The target is a bacterial DUF3024 domain-containing protein.

Target sequence: MTDRSTPFCGAGLFMGQRDRILEGLETLCQAHDVVVEKRGRGYSLLSRRTGAPVARLRPTDDPEKVQVLWWNGERWKDPGPFGRLTMPVDQAVEYIASEPAFWIHV

Starting nanobody, numbered sequentially: QLQLVESGGGLVQAGGSLRLSCTASGSVAAMGWFRQGPGKEREFVASIILIYGLIYYVDSVKGRFTISRDNAKNTLYLQMNSLKSEDTAVYYCAAKPGWRILSPIHWGKGTRVTVSS

This is the structural model for those sequences.
């Protein structure tokens, strides 16, 4: 049996702890009708209306940076062919908001 | 139209070194090197994401290959050391002028690297 957290949008907290990835995602949740699902060590951003995948952020060894993944229709993949995309959380939020490819399954 | 001009390929003995160059004719947001060996699919080797200052390598070349860039000359380099026969491939420069996941990648014509035993 696979357990996951219920999708949510909150004030940057998970189980009473501050989480820098969740703080960054709050802006997307307020602006784009999406919810966050915690899964494993990372967070998936999903359409609230349809449940469709939008983006996934995984933590890195640097707590201020995340690996960014997009949904290609079958699985979570690094964006483009230029290797793993790791960037500061606030840059990742801006990138997801502005890059149409994250939203094509919504 | 963005043009990519590669140079530096050739024949080299195993254990040797080569340096590849790729000059772009216009503005780029990311550049990288890919390679295609005999009977294989084109594979990622190394890249630089200029907008974020990020450099990546495929695991098989880490420690042996170094990517670098001369911004003034709009030129990407790949220093290849400790070459092995399995590094034999056509090496392609790739670039994106803007940073969009689904926009087309611009490709150079490739430069052949042959590593003999």
């Amino acid at each position: 049996m696979t357990d996951r957290s219920t999708p949510f949008c909150g004030a940057g907290l998970f189980m009473g702890q501050r989480d820098r990835i969740l703080e960054g995602l709050e802006t997307l949740c307020q602006a784009h009708d999406v919810v966050v699902e915690k899964r494993g060590r990372g967070y998936s951003l999903l359409s609230r209306r349809t449940g469709a995948p939008v983006a996934r952020l995984r933590p890195t060894d640097d707590p201020e940076k995340v690996q960014v993944l997009w949904w290609n229709g079958e699985r979570w993949k690094d964006p483009g062919p230029f290797g793993r995309l790791t960037m500061p959380v606030d840059q990742a939020v801006e990138y997801i908001a502005s890059e149409p490819a994250f939203w094509i399954h919504v | 139209q963005l043009q990519l001009v590669e140079s530096g390929g050739g024949l080299v003995q195993a254990g040797g070194s080569l340096r590849l160059s790729c000059t772009a004719s216009g503005s780029v947001a990311a550049m990288g090197w890919f390679r295609q060996g005999p009977g294989k699919e084109r594979e990622f080797v190394a890249s630089i994401i200029l907008i974020y200052g990020l450099i990546y390598y495929v695991d098989s070349v880490k420690g042996r290959f170094t990517i670098s860039r001369d911004n003034a000359k709009n030129t990407l380099y790949l220093q290849m050391n400790s070459l092995k026969s399995e590094d034999t491939a056509v090496y392609y420069c790739a670039a994106k002028p803007g940073w969009r996941i689904l926009s087309p990648i611009h490709w150079g014509k490739g430069t052949r690297v042959t590593v003999s035993s």

All structures and binding changes described here are computed predictions, not experimental observations.

## Variant 1: L54S, I105V

If L54S and I105V are engineered into the nanobody, the target is predicted to find it a tighter partner. L54 grazes target L85 and T86, whereas serine grazes only T86. Valine at 105 keeps isoleucine's packing against target P81. These contacts do not explain the gain. Both mutations enter the working design.

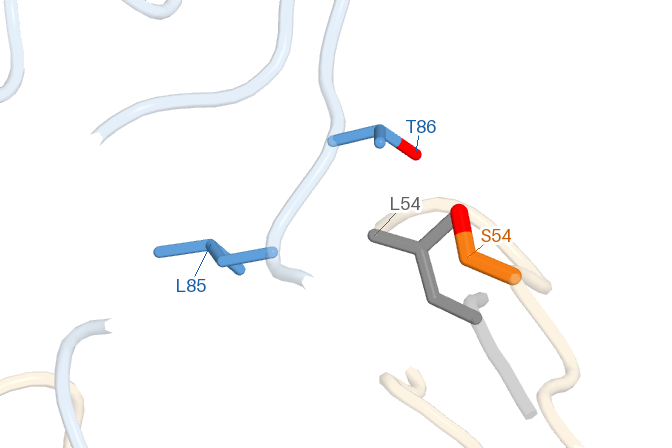
L54S beside target L85 and T86, with the old side chain gray, the new one orange and target residues blue. Only one of the repeated predictions is pictured each time, with dashes for its possible hydrogen bonds; a bond that most other predictions lack is treated as absent in the text.

## Variant 2: S54M, I101L

Under S54M and I101L, predicted affinity moves sharply downward. In the working design, I101 nestles among target W70, P79, E99, A101 and F102, and its backbone hydrogen-bonds to E99. The variant has no reliable pose. Reshaping so central a side chain may spoil the fit, but methionine at 54 could also contribute.

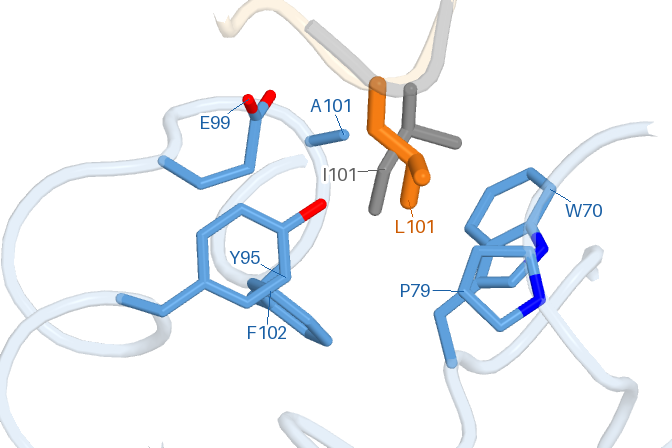
I101L among target W70, P79, Y95, E99, A101 and F102.

## Variant 3: M31F, I101L

The M31F, I101L variant is assessed next, and its modelled binding is weaker than the working design's. Binder residue 31 only brushes target F82, before and after. L101 keeps the backbone bond and most of the packing but loses target F102. Isoleucine's branching may suit this site better, although M31F is not ruled out as the cause.

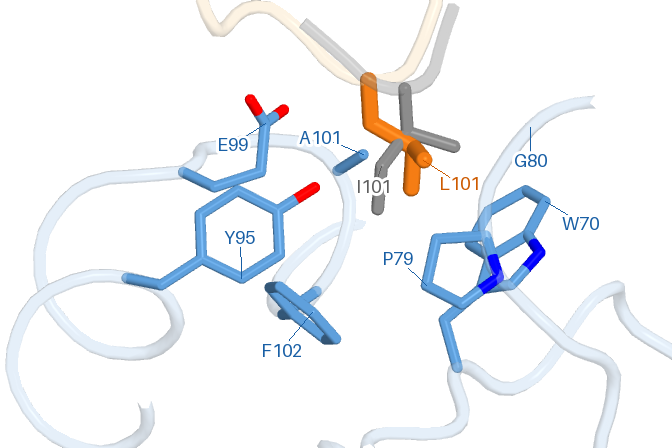
I101L with target W70, P79, E99, A101 and F102.

## Variant 4: A94M

With A94M built in, the target is expected to find the nanobody a far looser partner. Binder A94 lies against target F82, a residue also surrounded by binder A30, F34, F44, S47 and K96. No dependable pose emerges with methionine, which probably takes up room the ring needs.

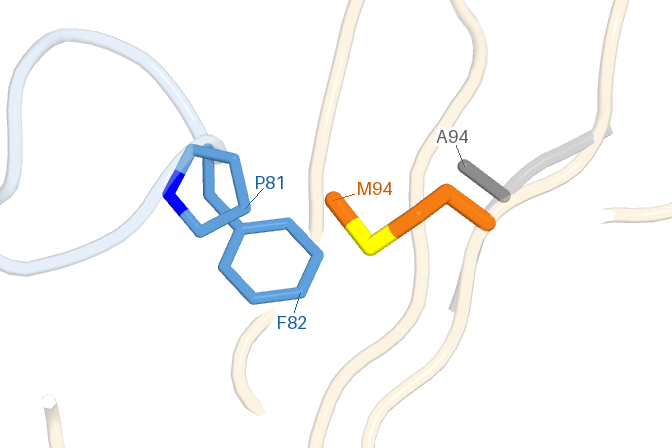
A94M beside target P81 and F82.

## Variant 5: G32W, S54T

Under G32W and S54T, computed affinity falls steeply. Binder G32 lightly touches target F82, as S54 does target T86, and the variant cannot be placed with confidence. Tryptophan crowding F82 seems a likelier cause than the modest change at 54, but neither is tested alone.

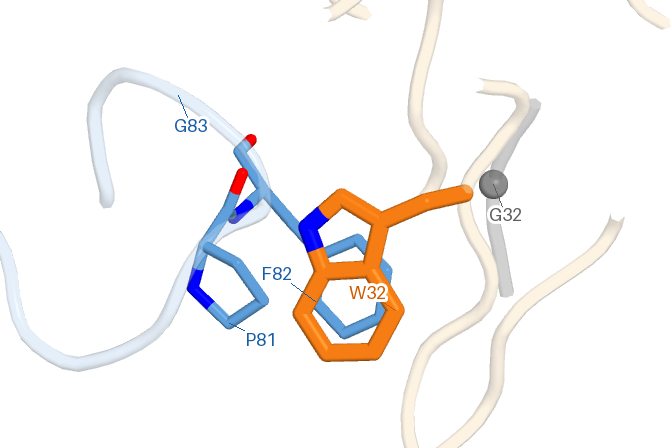
G32W laid onto the working design's pose, near target P81, F82 and G83.

## Variant 6: Y52S, I101W

For the Y52S, I101W variant, predicted binding is weaker than that of the working design. Serine removes the ring that rests on target M87 and Q91, while tryptophan adds bulk where I101 meets target W70 and its neighbours. Either could hurt, and the pose is too uncertain to show new contacts.

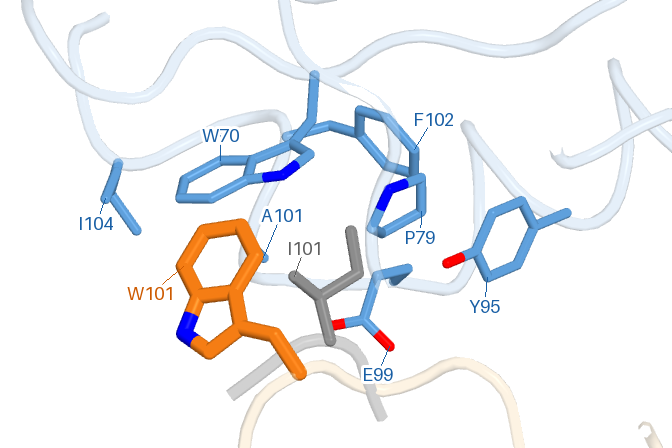
I101W among target W70, P79, Y95, F102 and I104.

## Variant 7: I101F

If I101F is introduced alone, the target is predicted to find a much looser partner. Isoleucine's contacts around target W70, P79 and F102 give way to an unresolved pose. Since phenylalanine is also hydrophobic, this site appears to select for size and shape as well.

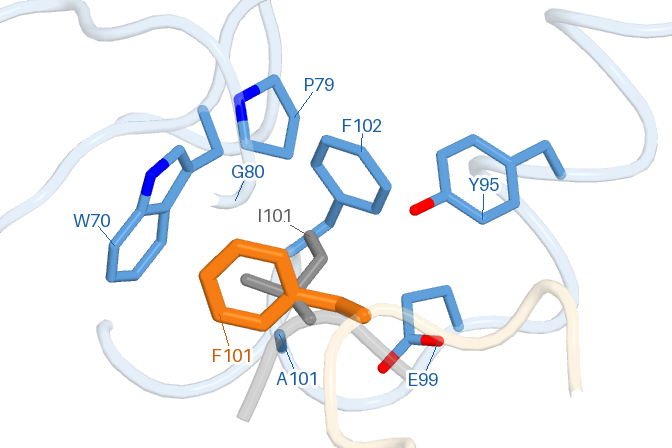
I101F among target W70, P79, E99, A101 and F102.

## Variant 8: Y56T, I101D

Under Y56T and I101D, modelled affinity drops a long way. No trustworthy pose remains. Threonine removes the ring lying against target G83, and aspartate would put a negative charge in a largely nonpolar site beside target E99. Burial of that charge and repulsion are both plausible costs.

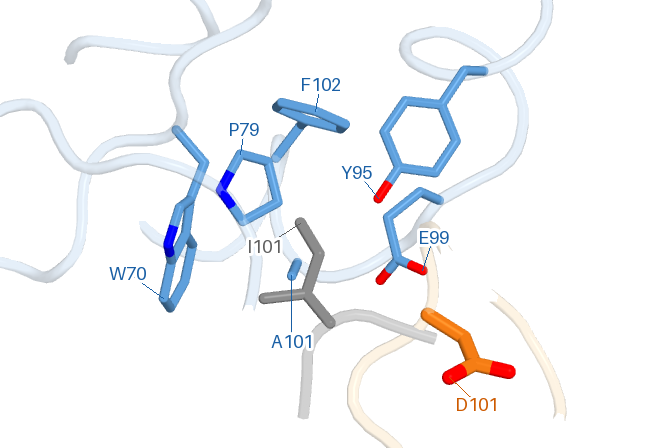
I101D laid onto the working design's pose, near target W70, P79, E99 and F102.

## Variant 9: A30I

The A30I variant is assessed here, and its predicted binding is far stronger than the working design's. Both side chains contact target F82, but isoleucine probably fills space that alanine leaves empty. Binder V105 now reaches F82 too, while binder W99 loses contact with target L85. A30I is carried forward.

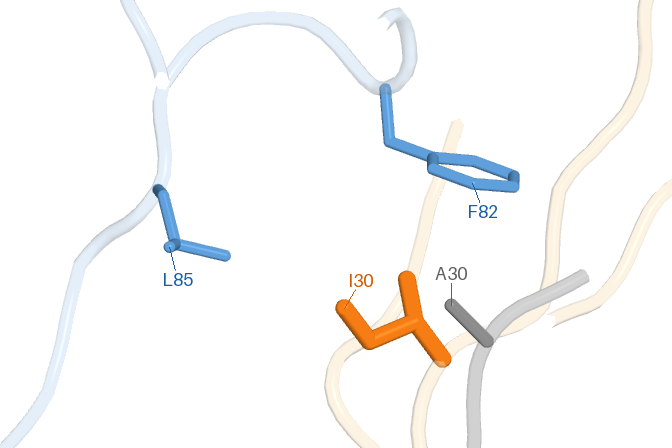
A30I beside target F82 and L85.

## Variant 10: Y52F, I101P

With Y52F and I101P engineered in, the nanobody is expected to be a far looser partner. Y52 now packs against target M87, P88 and Q91 and hydrogen-bonds to Q91, and phenylalanine lacks its hydroxyl. Proline constrains the loop at 101 and offers less side chain to the target's W70 site. Without a credible pose, the effects cannot be separated.

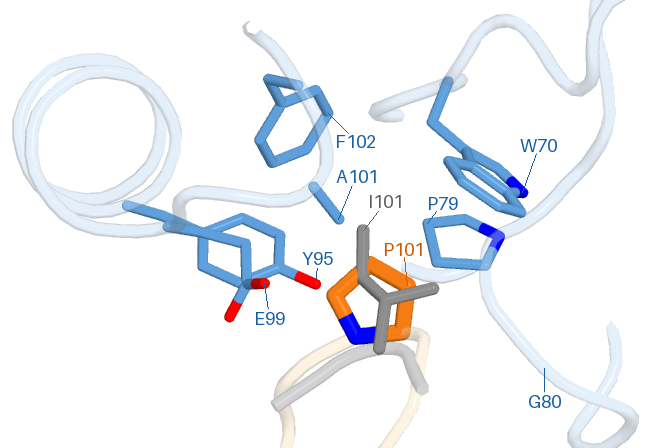
I101P among target W70, P79, E99, A101 and F102.

## Variant 11: S54Q, W99V

Under S54Q and W99V, predicted affinity moves downward. S54 hydrogen-bonds to target K65 and the T86 backbone. Glutamine gives up K65 but bonds to the target's R84 and T86 backbones and to T86 itself, against which it also packs. V99 keeps the packing and backbone bond to target Y95, and binder I101 regains its backbone bond to target E99. Losing K65 or tryptophan's bulk may outweigh the added bonds, but the contacts do not settle it.

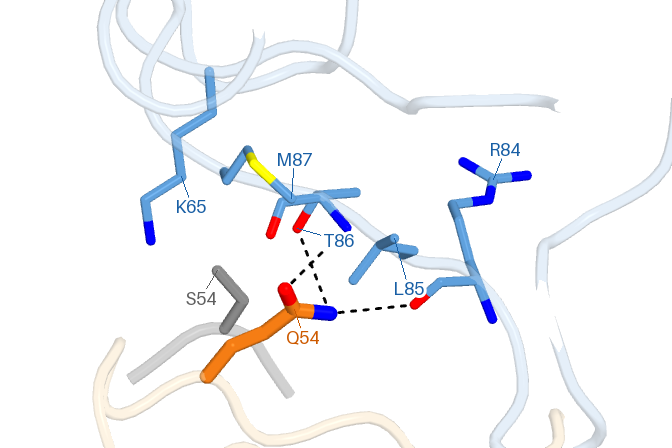
S54Q near target K65, R84 and T86.

## Variant 12: A95F, I101N

For the A95F, I101N variant, computed binding is far weaker than that of the working design. Binder A95 only skims target F82, and a ring there may crowd its surroundings. Asparagine brings a polar amide to isoleucine's mostly nonpolar site. Both readings are tentative because the pose is uncertain.

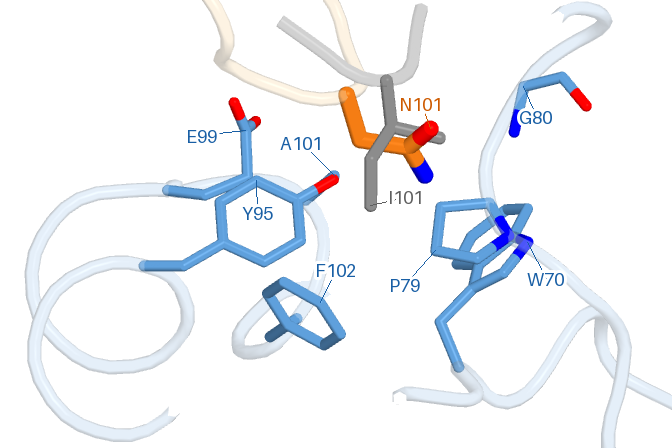
I101N among target W70, P79, E99, A101 and F102.

## Variant 13: K96W

If K96W is introduced, the target is predicted to find an essentially unchanged partner. Tryptophan keeps lysine's contact with target F82 and adds P79 and G80. Binder I30 also gains target L85, and binder I101 gains target Y95. The wider contact brings no clear benefit, so the working design keeps K96.

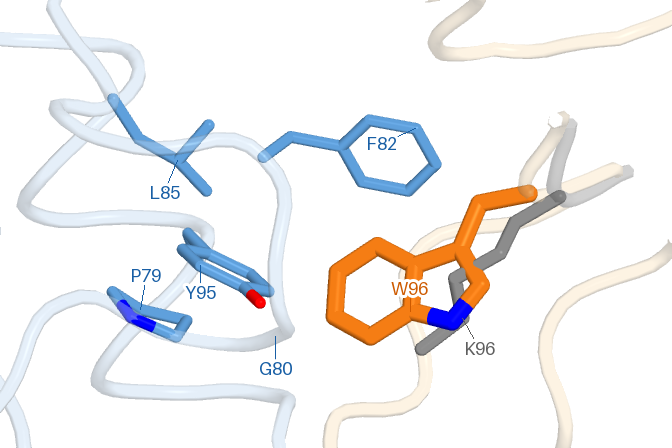
K96W near target P79, G80, F82, L85 and Y95.

## Variant 14: Y52M

Under Y52M, modelled affinity declines. Methionine still meets target M87 and Q91 but loses P88 and the hydrogen bond to Q91. Binder S54 also loses its bond to the target T86 backbone. With nothing gained in exchange, these losses plausibly explain the decline.

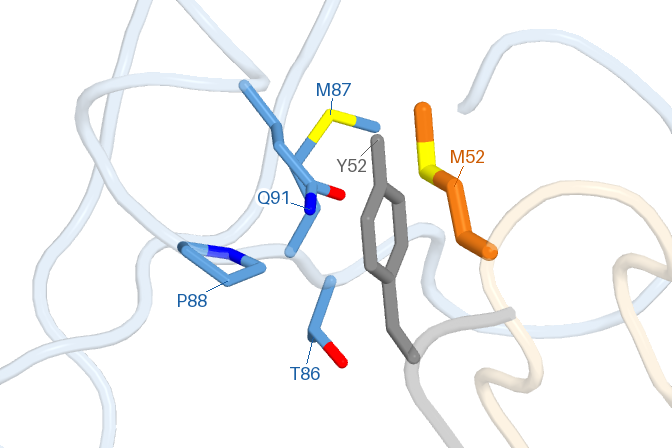
Y52M beside target T86, M87, P88 and Q91.

## Variant 15: I51K, W99L

The I51K, W99L variant is assessed here, and its predicted binding is stronger than the working design's. I51 has no persistent target contact, and lysine just brushes target Q91. L99 preserves tryptophan's packing and backbone bond to target Y95. The contacts offer little explanation, and both mutations are carried forward together.

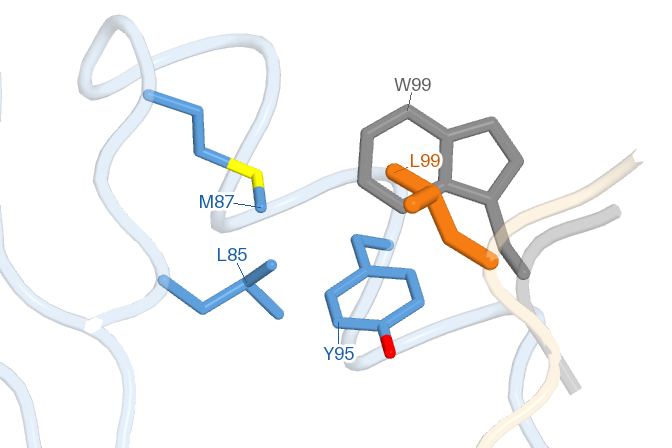
W99L near target L85, M87 and Y95.

## Variant 16: I49L, Y52G

With I49L and Y52G built in, the target is expected to find about the same partner. Glycine gives up tyrosine's packing and the hydrogen bonds to target K65 and Q91, merely grazing those residues. L49 keeps contact with target L85 and adds M87, which may compensate. The working design stays as it is.

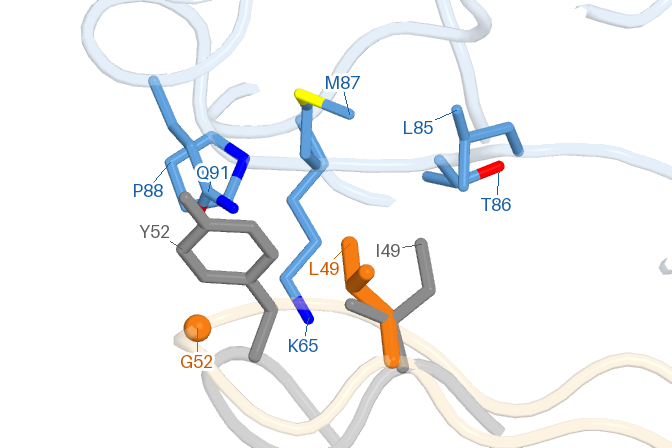
Y52G and I49L near target K65, L85, M87, P88 and Q91.

## Final design

The best design carries A30I, I51K, L54S, W99L and I105V. It has a confidently modelled interface and is predicted to bind far better than the start.

Final sequence: QLQLVESGGGLVQAGGSLRLSCTASGSVAIMGWFRQGPGKEREFVASIILKYGSIYYVDSVKGRFTISRDNAKNTLYLQMNSLKSEDTAVYYCAAKPGLRILSPVHWGKGTRVTVSS

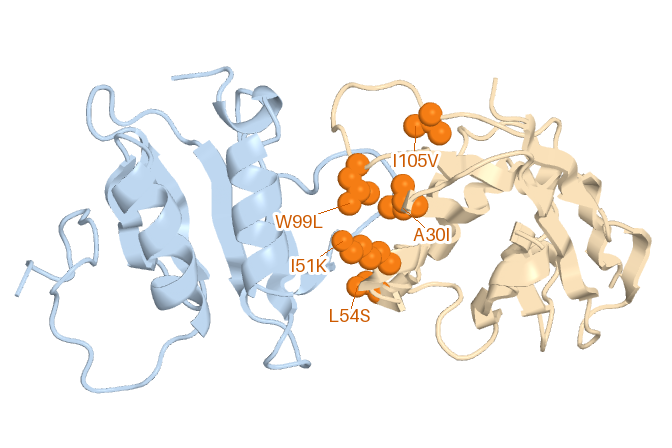
The final complex, with the target pale blue, the binder pale orange and the mutated side chains as orange spheres.

## What the target wants

The predictions favor a snug, largely hydrophobic pocket around target F82, built from binder I30, F34, F44, A94, K96 and V105, with S47 bonding to the F82 backbone. Where bulk goes matters: isoleucine at 30 helps greatly, methionine at 94 hurts greatly, and tryptophan at 96 changes little. Large rings at 32 and 95 look risky, though both appear only in paired mutations.

They also favor isoleucine at binder 101, against target W70, P79, E99, A101 and F102, with binder L102 alongside. Every variant replacing it fares worse, so aromatic, polar, charged, proline and even leucine substitutions are best avoided, although only phenylalanine is tested alone.

Around these anchors, the favored design has a small hydrogen-bonding serine at 54 facing target T86, leucine at 99 on target Y95, and tyrosine at 56 on target G83 and R84. Tyrosine at 52 is preferred to methionine, yet glycine is tolerated when L49 reaches target M87. Added contacts or hydrogen bonds do not by themselves ensure stronger predicted binding.